Designing a minibinder against a Parabacteroides MqsR family toxin

The site on this target, a type II toxin-antitoxin system MqsR family toxin from Parabacteroides, posed a problem of mixed chemistry. Exposed tyrosines and aliphatic side chains lay among lysines, arginines and acidic residues, so a binder had to cover greasy surface while accommodating charges of both signs. All structures and outcomes here were computed, and however plausible they seem, none was measured.

Target sequence: MATEDEVSQFLSQFQTKLTIFNIVFVDREKNRNALMELGITSNMRLEIIKNLVVEDYSHTITDNLLYGYGEMWVFGKDLNGEEIYIKISLGKANKSTICISFHKAEQKMAYPYKNN

Starting design: MTSKEIKEKLEKIEDFFKGAVKKFIKEYNAGNKDDAEEGLSLAAIAADDQADDVGESAESEEDKKAVEEAKEFVRKLKGQYL

Computed backbone of the complex, before any changes:
């Protein structure tokens, strides 16, 4: 589990890379269906991702490294009473960031750095 | 990097992605649809990233076109399954 400082460092790096290299969304049914199910646009999805903060952090996945994409970082966000599961990666050096998951959480998420 | 080396690297990228499709079909048929789709999509992103790396060495219009054709191959093949 990443420390609070490591999460802050990741988000700073991720948000900087997102501005420079944009983001690619993994093409899978859960992600495709999520926008309709949540009633949001792709621009709203992007804004939610851009505004992630340390308190939104849940956990880091390191045992499922696929095709060299390193650590995958999981966050949660509330959208109109719906808990949203968000899994993102920095991507490779000088390549786009990646959103692996953006959909309704299937189970209640834990937030180690969320006070209250 | 020579045009021959570029072509060889692009062929390896295409072969890599063909392998990812075989894995996708196996995982999908085993009932692991979400995992299969995640894996194929991540493999397509990796193949595009590798092709772009090759593209940094492509100076002639012929070599640049070959890089774009490899990326198009990946996009089209992925589209048959996703």
């Amino acid at each position: 589990m990443a420390t609070e400082d490591e999460v802050s460092q990741f988000l700073s790096q991720f948000q900087t890379k997102l501005t420079i290299f944009n983001i690619v969304f993994v093409d899978r049914e859960k992600n495709r269906n999520a926008l309709m199910e949540l009633g949001i646009t792709s621009n709203m999805r992007l804004e939610i991702i851009k505004n992630l903060v340390v308190e939104d952090y849940s956990h880091t996945i390191t045992d499922n490294l696929l095709y060299g994409y390193g650590e995958m970082w999981v966050f949660g966000k509330d959208l109109n009473g719906e808990e949203i599961y968000i899994k993102i990666s920095l991507g490779k050096a000088n390549k786009s960031t990646i959103c692996i998951s953006f959909h309704k959480a299937e189970q209640k998420m834990a937030y180690p750095y969320k006070n209250n | 990097m020579t045009s021959k080396e570029i072509k060889e690297k692009l062929e390896k990228i295409e072969d890599f992605f063909k392998g990812a499709v075989k894995k996708f079909i196996k995982e999908y048929n085993a009932g692991n649809k979400d995992d299969a789709e995640e894996g194929l999509s991540l493999a397509a992103i990796a193949a595009d990233d590798q092709a772009d790396d090759v593209g940094e060495s492509a100076e002639s219009e012929e070599d640049k076109k070959a890089v774009e054709e490899a990326k198009e191959f990946v996009r089209k093949l992925k589209g048959q399954y996703l």

The starting minibinder, 82 residues long, met the target mainly through its second helix. Each round altered the running best, initially this design.

In round 1, the binder bearing glutamate 37 to asparagine was predicted to engage the target less tightly than the running best. Glu37, on helix 2, had rested against the target's Arg28 and hydrogen-bonded to the backbone of Glu29, despite their like charges. With asparagine, the complex could not be modelled reliably. Lost reach or lost charge might have been responsible, and the substitution was dropped.

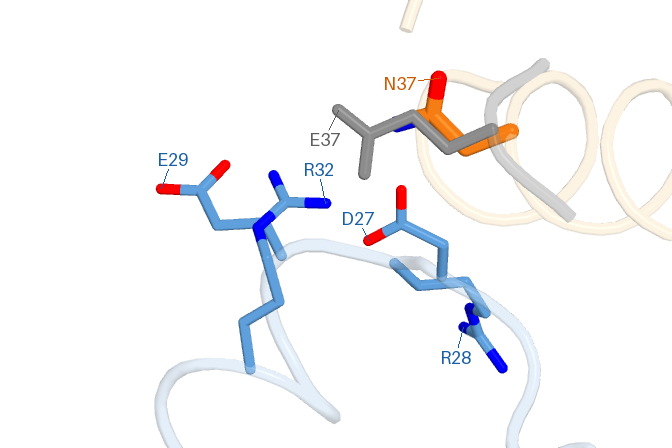
Glutamate 37 to asparagine near target Asp27, Arg28, Glu29 and Arg32, with the old side chain gray, the new one orange and target residues blue. In every panel, a dashed line is a polar contact in that particular model; some don't hold up in repeat predictions, and the text doesn't count them.

Round 2 tried lysine 23 to methionine, and the prediction, in a word, was neutral. This helix 1 lysine had only grazed the target's Tyr67, and methionine found no lasting partner. There was apparently little to lose, and Lys23 stayed.

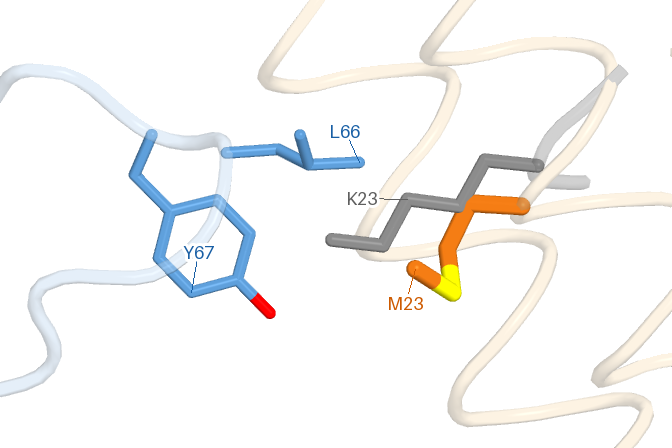
Lysine 23 to methionine near target Leu66 and Tyr67.

Round 3 altered the binder by glutamate 37 to aspartate and lysine 78 to isoleucine. Its predicted grip was greatly loosened. Glu37's contacts with target Arg28 and Glu29, and the salt bridge from Lys78 on helix 3 to target Asp27, gave way to an uncertain binding arrangement. Aspartate kept the charge but shortened the reach, while isoleucine removed a charge. The blame could not be divided, and both were discarded.

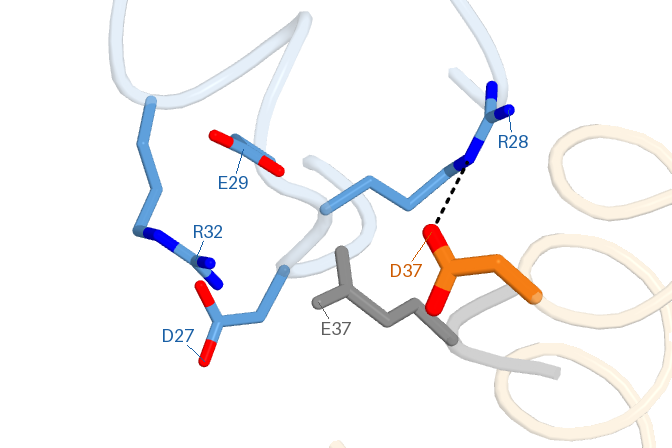
Glutamate 37 to aspartate near target Asp27, Arg28, Glu29 and Arg32.

Following aspartate 34 to serine in round 4, the complex showed impaired predicted binding. Asp34, on helix 2, had leaned on the target's Lys30 and formed a salt bridge with it. Serine hydrogen-bonded to Arg28 instead, and the binder's Leu42 lost touch with target Val26. A neutral hydroxyl seemed a poor trade for a carboxylate beside these basic residues, so Asp34 remained.

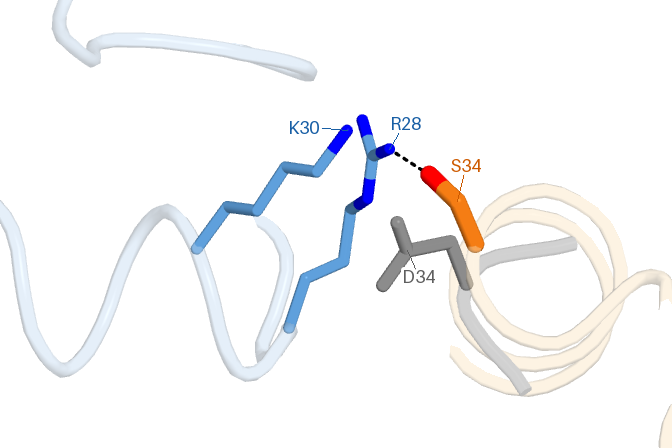
Aspartate 34 to serine near target Arg28 and Lys30.

In round 5, the binder bearing isoleucine 45 to tyrosine and alanine 46 to phenylalanine was expected to engage the target about as tightly as the running best. On helix 2, Ile45 had touched target Val24, Tyr69 and Ile98, and Ala46 had lain against Tyr69. Tyr45 now met Val24, Val26 and Ile98, and Phe46 met Tyr67, Tyr69 and Ile98. The binder shifted, however, losing its backbone hydrogen bonds to Tyr69 and rearranging its salt bridges. Gains and losses may have cancelled, and neither ring was kept.

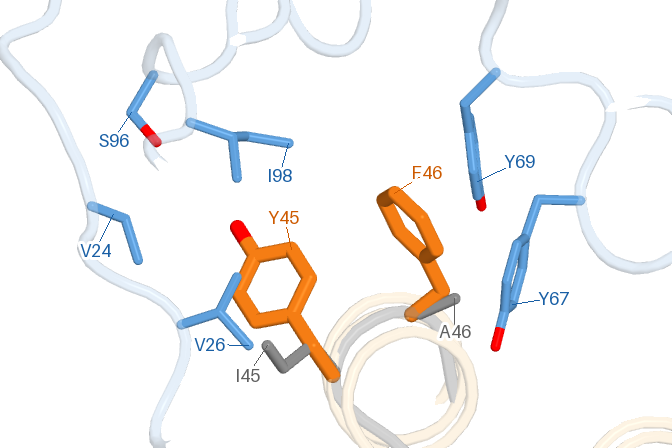
Isoleucine 45 to tyrosine and alanine 46 to phenylalanine near target Val24, Val26, Tyr67, Tyr69, Ser96 and Ile98, with the old binder overlaid on the new pose.

A one-word summary of round 6, aspartate 52 to serine, would be neutral, as predicted binding went. Both side chains merely brushed the target's Lys95 from helix 2, so the charge there probably contributed little. The running best was unchanged.

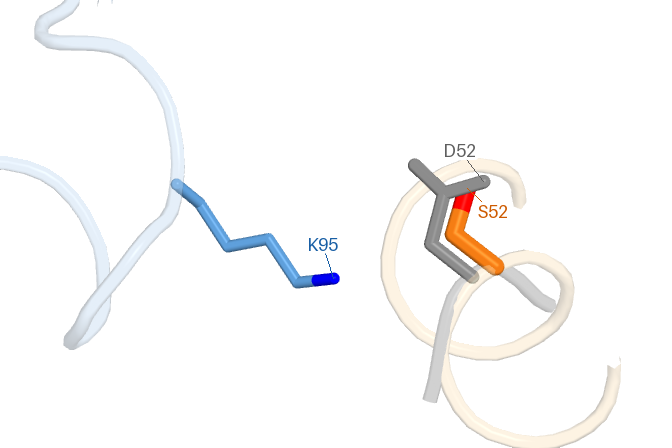
Aspartate 52 to serine near target Lys95.

Round 7 altered the binder by aspartate 49 to glutamate, and its modelled grip tightened. On helix 2, both residues hydrogen-bonded to the target's Tyr69 and lay against Lys95, although a backbone hydrogen bond to Lys95 disappeared. With no new partner, the contacts did not explain the gain; the extra methylene may have let the side chain reach Tyr69 more comfortably. Glu49 was carried forward.

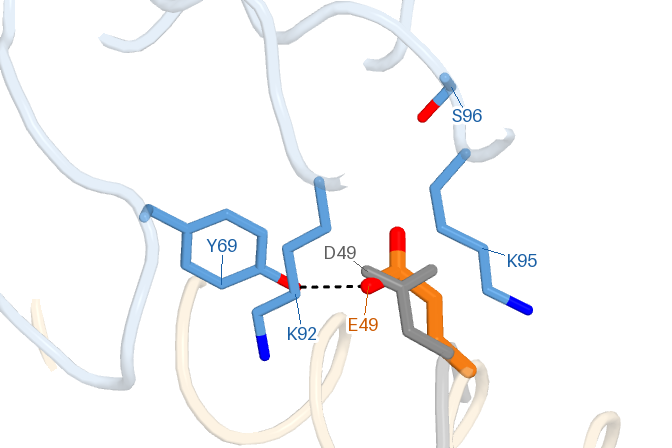
Aspartate 49 to glutamate near target Tyr69, Lys92, Lys95 and Ser96.

Following alanine 46 to serine in round 8, predicted binding improved. Serine preserved alanine's close fit and backbone hydrogen bond to the target's Tyr69, and added a hydrogen bond to Lys92. A hydroxyl plausibly supplied a polar partner without much extra bulk. Ser46 joined the running best.

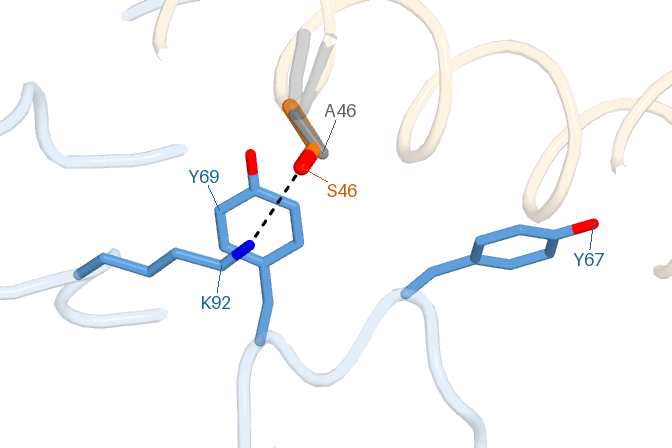
Alanine 46 to serine near target Tyr67, Tyr69 and Lys92.

In round 9, the binder bearing serine 46 to tryptophan and glutamate 49 to aspartate was predicted to hold the target less tightly than the running best. Tryptophan stayed against target Tyr69 and reached Tyr67, hydrogen-bonding to its backbone, but gave up Lys92. Asp49 kept only Lys95, losing the hydrogen bond to Tyr69, and the binder's Leu42 parted from target Ile98. Because this also undid round 7, tryptophan could not be blamed alone. Both were dropped.

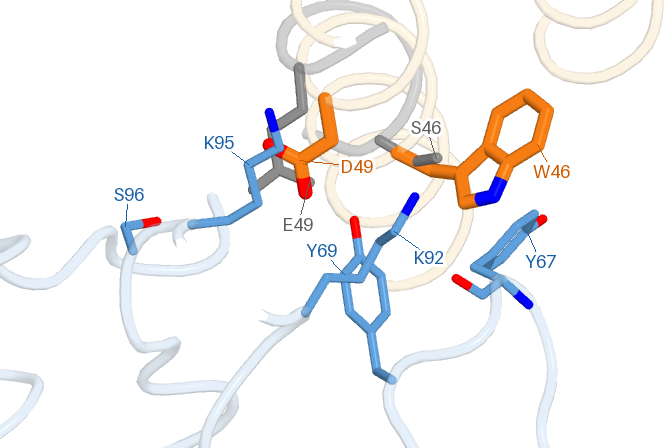
Serine 46 to tryptophan and glutamate 49 to aspartate near target Tyr67, Tyr69, Lys92, Lys95 and Ser96.

Round 10 tried lysine 78 to phenylalanine, and the predicted verdict was much worse. The salt bridge to the target's Asp27 vanished, and the binder settled in a different pose with the ring against Tyr67. Together with round 3, this suggested that the lysine helped fix the binder's orientation in a way hydrophobic side chains could not. Lys78 stayed.

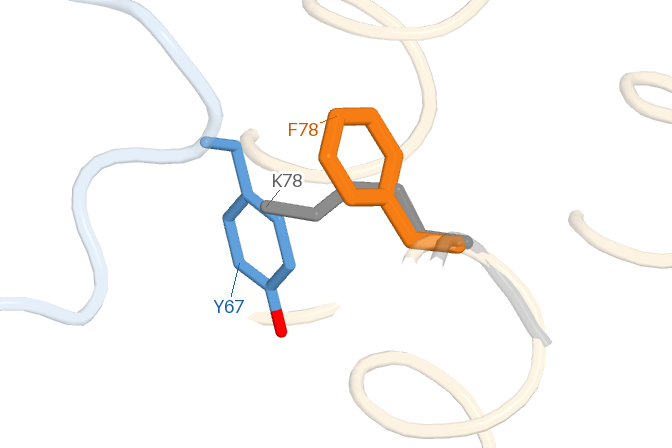
Lysine 78 to phenylalanine near target Tyr67, with the old binder overlaid on the new pose.

Round 11 altered the binder by alanine 43 to valine, loosening its predicted grip. Ala43, on helix 2, had nestled against the target's Tyr67, whereas valine only skimmed Leu66. Farther along, binder Asp34 no longer leaned on target Lys30, and Glu37 lost its hydrogen bond to the Glu29 backbone. The branched side chain was probably too large for this spot, and alanine was retained.

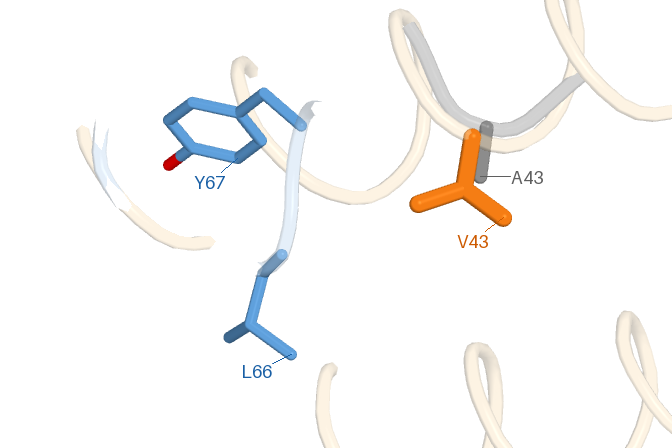
Alanine 43 to valine near target Leu66 and Tyr67.

Following glutamate 38 to aspartate in round 12, the complex showed improved computed binding. Glu38, on helix 2, had paired with the target's Lys87 and touched Ile100. Aspartate formed salt bridges with both Arg28 and Lys87 and sat against Met72. The shorter acid may have let the helix seat differently: binder Glu27 now met target Leu65, and Glu37 exchanged Glu29 for a salt bridge to Arg28. Asp38 was kept, although it left binder Asp35 near the like charge of target Asp63.

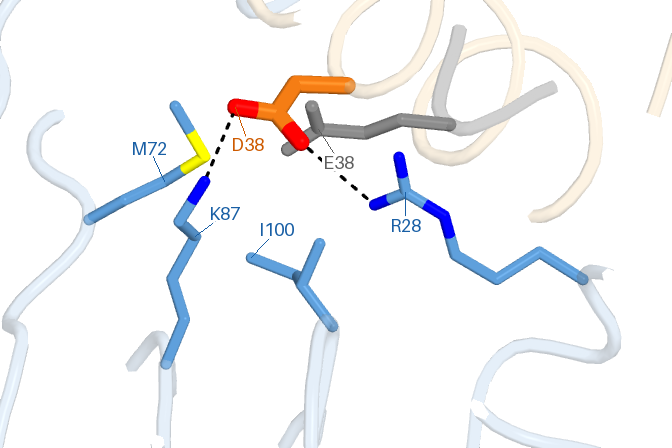
Glutamate 38 to aspartate near target Arg28, Met72, Lys87 and Ile100.

In round 13, the binder bearing aspartate 35 to arginine was predicted to engage the target more tightly than the running best. Where this helix 2 aspartate had pressed against the target's Asp63, arginine made a salt bridge, hydrogen-bonded to Asn64 and lay along Leu65. Turning repulsion into attraction was the likely benefit. Binder Leu42 and Ile45 also gained target Ile98 and Val26, respectively, while Ser46 lost its bond to Lys92. Arg35 was carried forward.

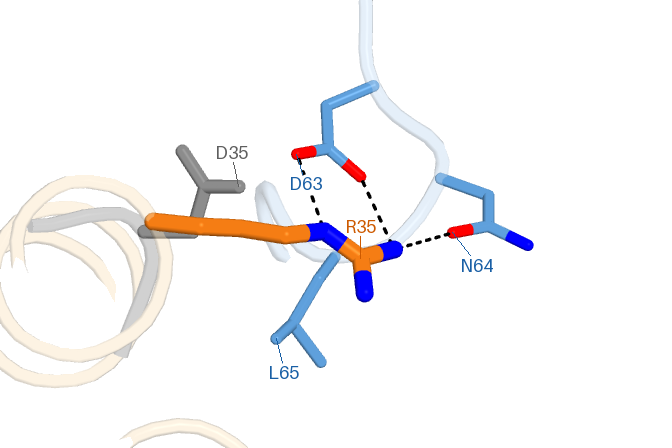
Aspartate 35 to arginine near target Asp63, Asn64 and Leu65.

Round 14, aspartate 38 to glutamate, could be summed up as worse for predicted binding. Glutamate still bridged the target's Arg28 and Lys87, but traded Met72 for Ile100. Binder Arg35 fitted less closely against target Asp63, and Lys78 lost a hydrogen bond to the Asp27 backbone. New salt bridges from binder Asp34 evidently did not compensate. As in round 12, length seemed to matter at equal charge, and Asp38 stayed.

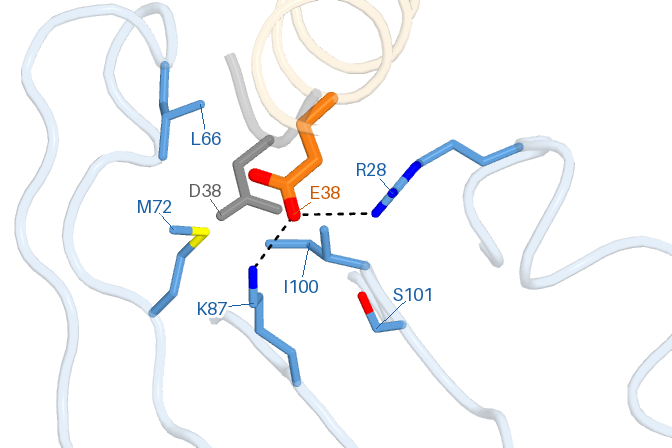
Aspartate 38 to glutamate near target Arg28, Leu66, Met72, Lys87, Ile100 and Ser101.

Round 15 altered the binder by isoleucine 45 to valine and leucine 82 to isoleucine. Its predicted grip tightened. The smaller valine kept the target's Tyr69 and Ile98 but let go of Val26. In the binder's terminal loop, isoleucine preserved leucine's backbone-to-backbone hydrogen bond with target Glu29 and came to rest against Arg28. Either could have improved the fit, and both were kept.

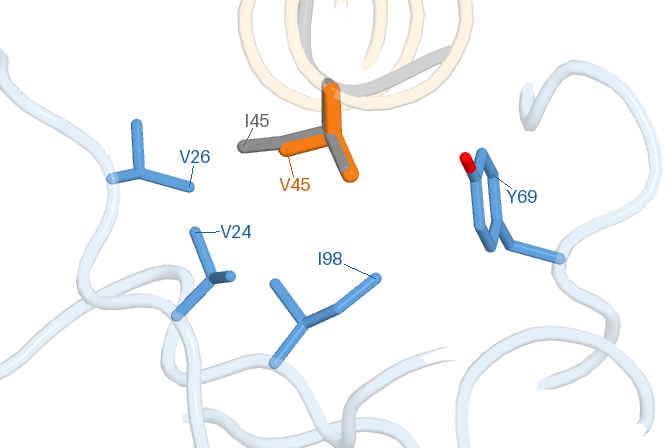
Isoleucine 45 to valine near target Val24, Val26, Tyr69 and Ile98.

Following glutamate 49 to glutamine in round 16, predicted binding was essentially unchanged. Glutamine still lay against the target's Lys95 but hydrogen-bonded to Ser96 instead of Tyr69, and binder Val45 also lost Tyr69. Since the amide matched glutamate while the shorter aspartate had trailed it, length appeared to matter more than charge. Glu49 remained.

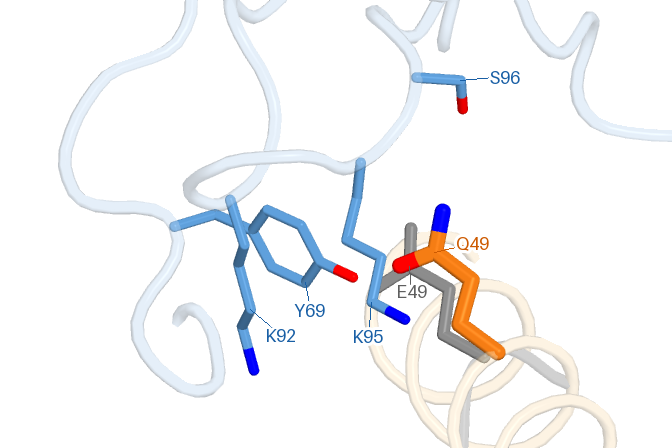
Glutamate 49 to glutamine near target Tyr69, Lys92, Lys95 and Ser96.

In round 17, the binder bearing arginine 35 to aspartate and aspartate 38 to tyrosine was predicted to engage the target far less tightly than the running best. Asp35 made no stable contact, forfeiting the target's Asp63, Asn64 and Leu65. Tyr38 lay against Leu66 and Ile100 instead of Met72 and Lys87. Hydrophobic contact apparently could not replace the lost salt bridges, though the separate costs were unknown. Both were discarded.

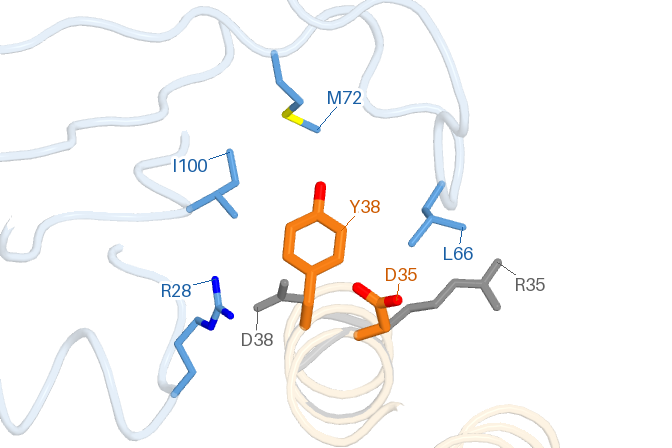
Arginine 35 to aspartate and aspartate 38 to tyrosine near target Arg28, Leu66, Met72 and Ile100, with the old binder overlaid on the new pose.

The best design overall came from round 15 and carried Arg35, Asp38, Val45, Ser46, Glu49 and Ile82. Its interface was modelled with confidence, and its predicted binding was far better than that of the start.

Final design: MTSKEIKEKLEKIEDFFKGAVKKFIKEYNAGNKDRAEDGLSLAAVSADEQADDVGESAESEEDKKAVEEAKEFVRKLKGQYI

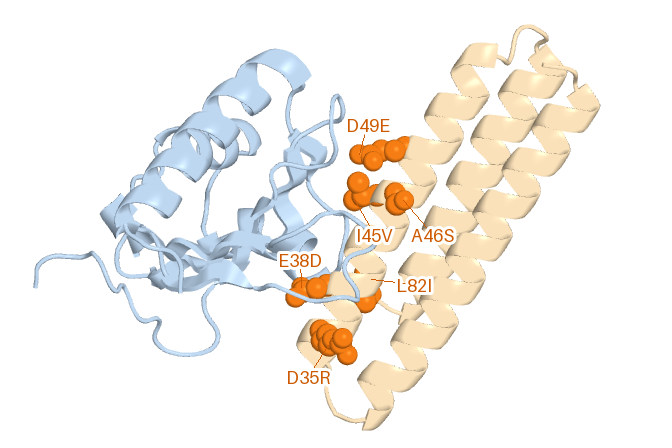
The whole final complex, with the target pale blue, the binder pale orange and side chains that differ from the start as orange spheres.

The predictions favored a compact core on helix 2, flanked by well-matched charges. Binder Leu42, never varied, sat among target Leu66, Tyr69, Met72, Ile98 and Ile100. Small residues suited the positions beside the target's tyrosines: alanine at 43 against Tyr67, and serine at 46 against Tyr69. Valine at 45 was favored together with isoleucine at 82.

Around that core, the predictions favored arginine at binder position 35 facing target Asp63, a short acid at 38 facing Lys87, glutamate at 37 near Arg28 and Lys30, aspartate over serine at 34, and lysine at 78 by Asp27. Position 49 did best with a longer polar side chain, charged or not, while 23 and 52 tolerated the changes tried. The predictions argued against an acid facing Asp63, a shorter residue at 37, a branched one at 43 and a hydrophobic one at 78, and no design with an added aromatic ring came out ahead.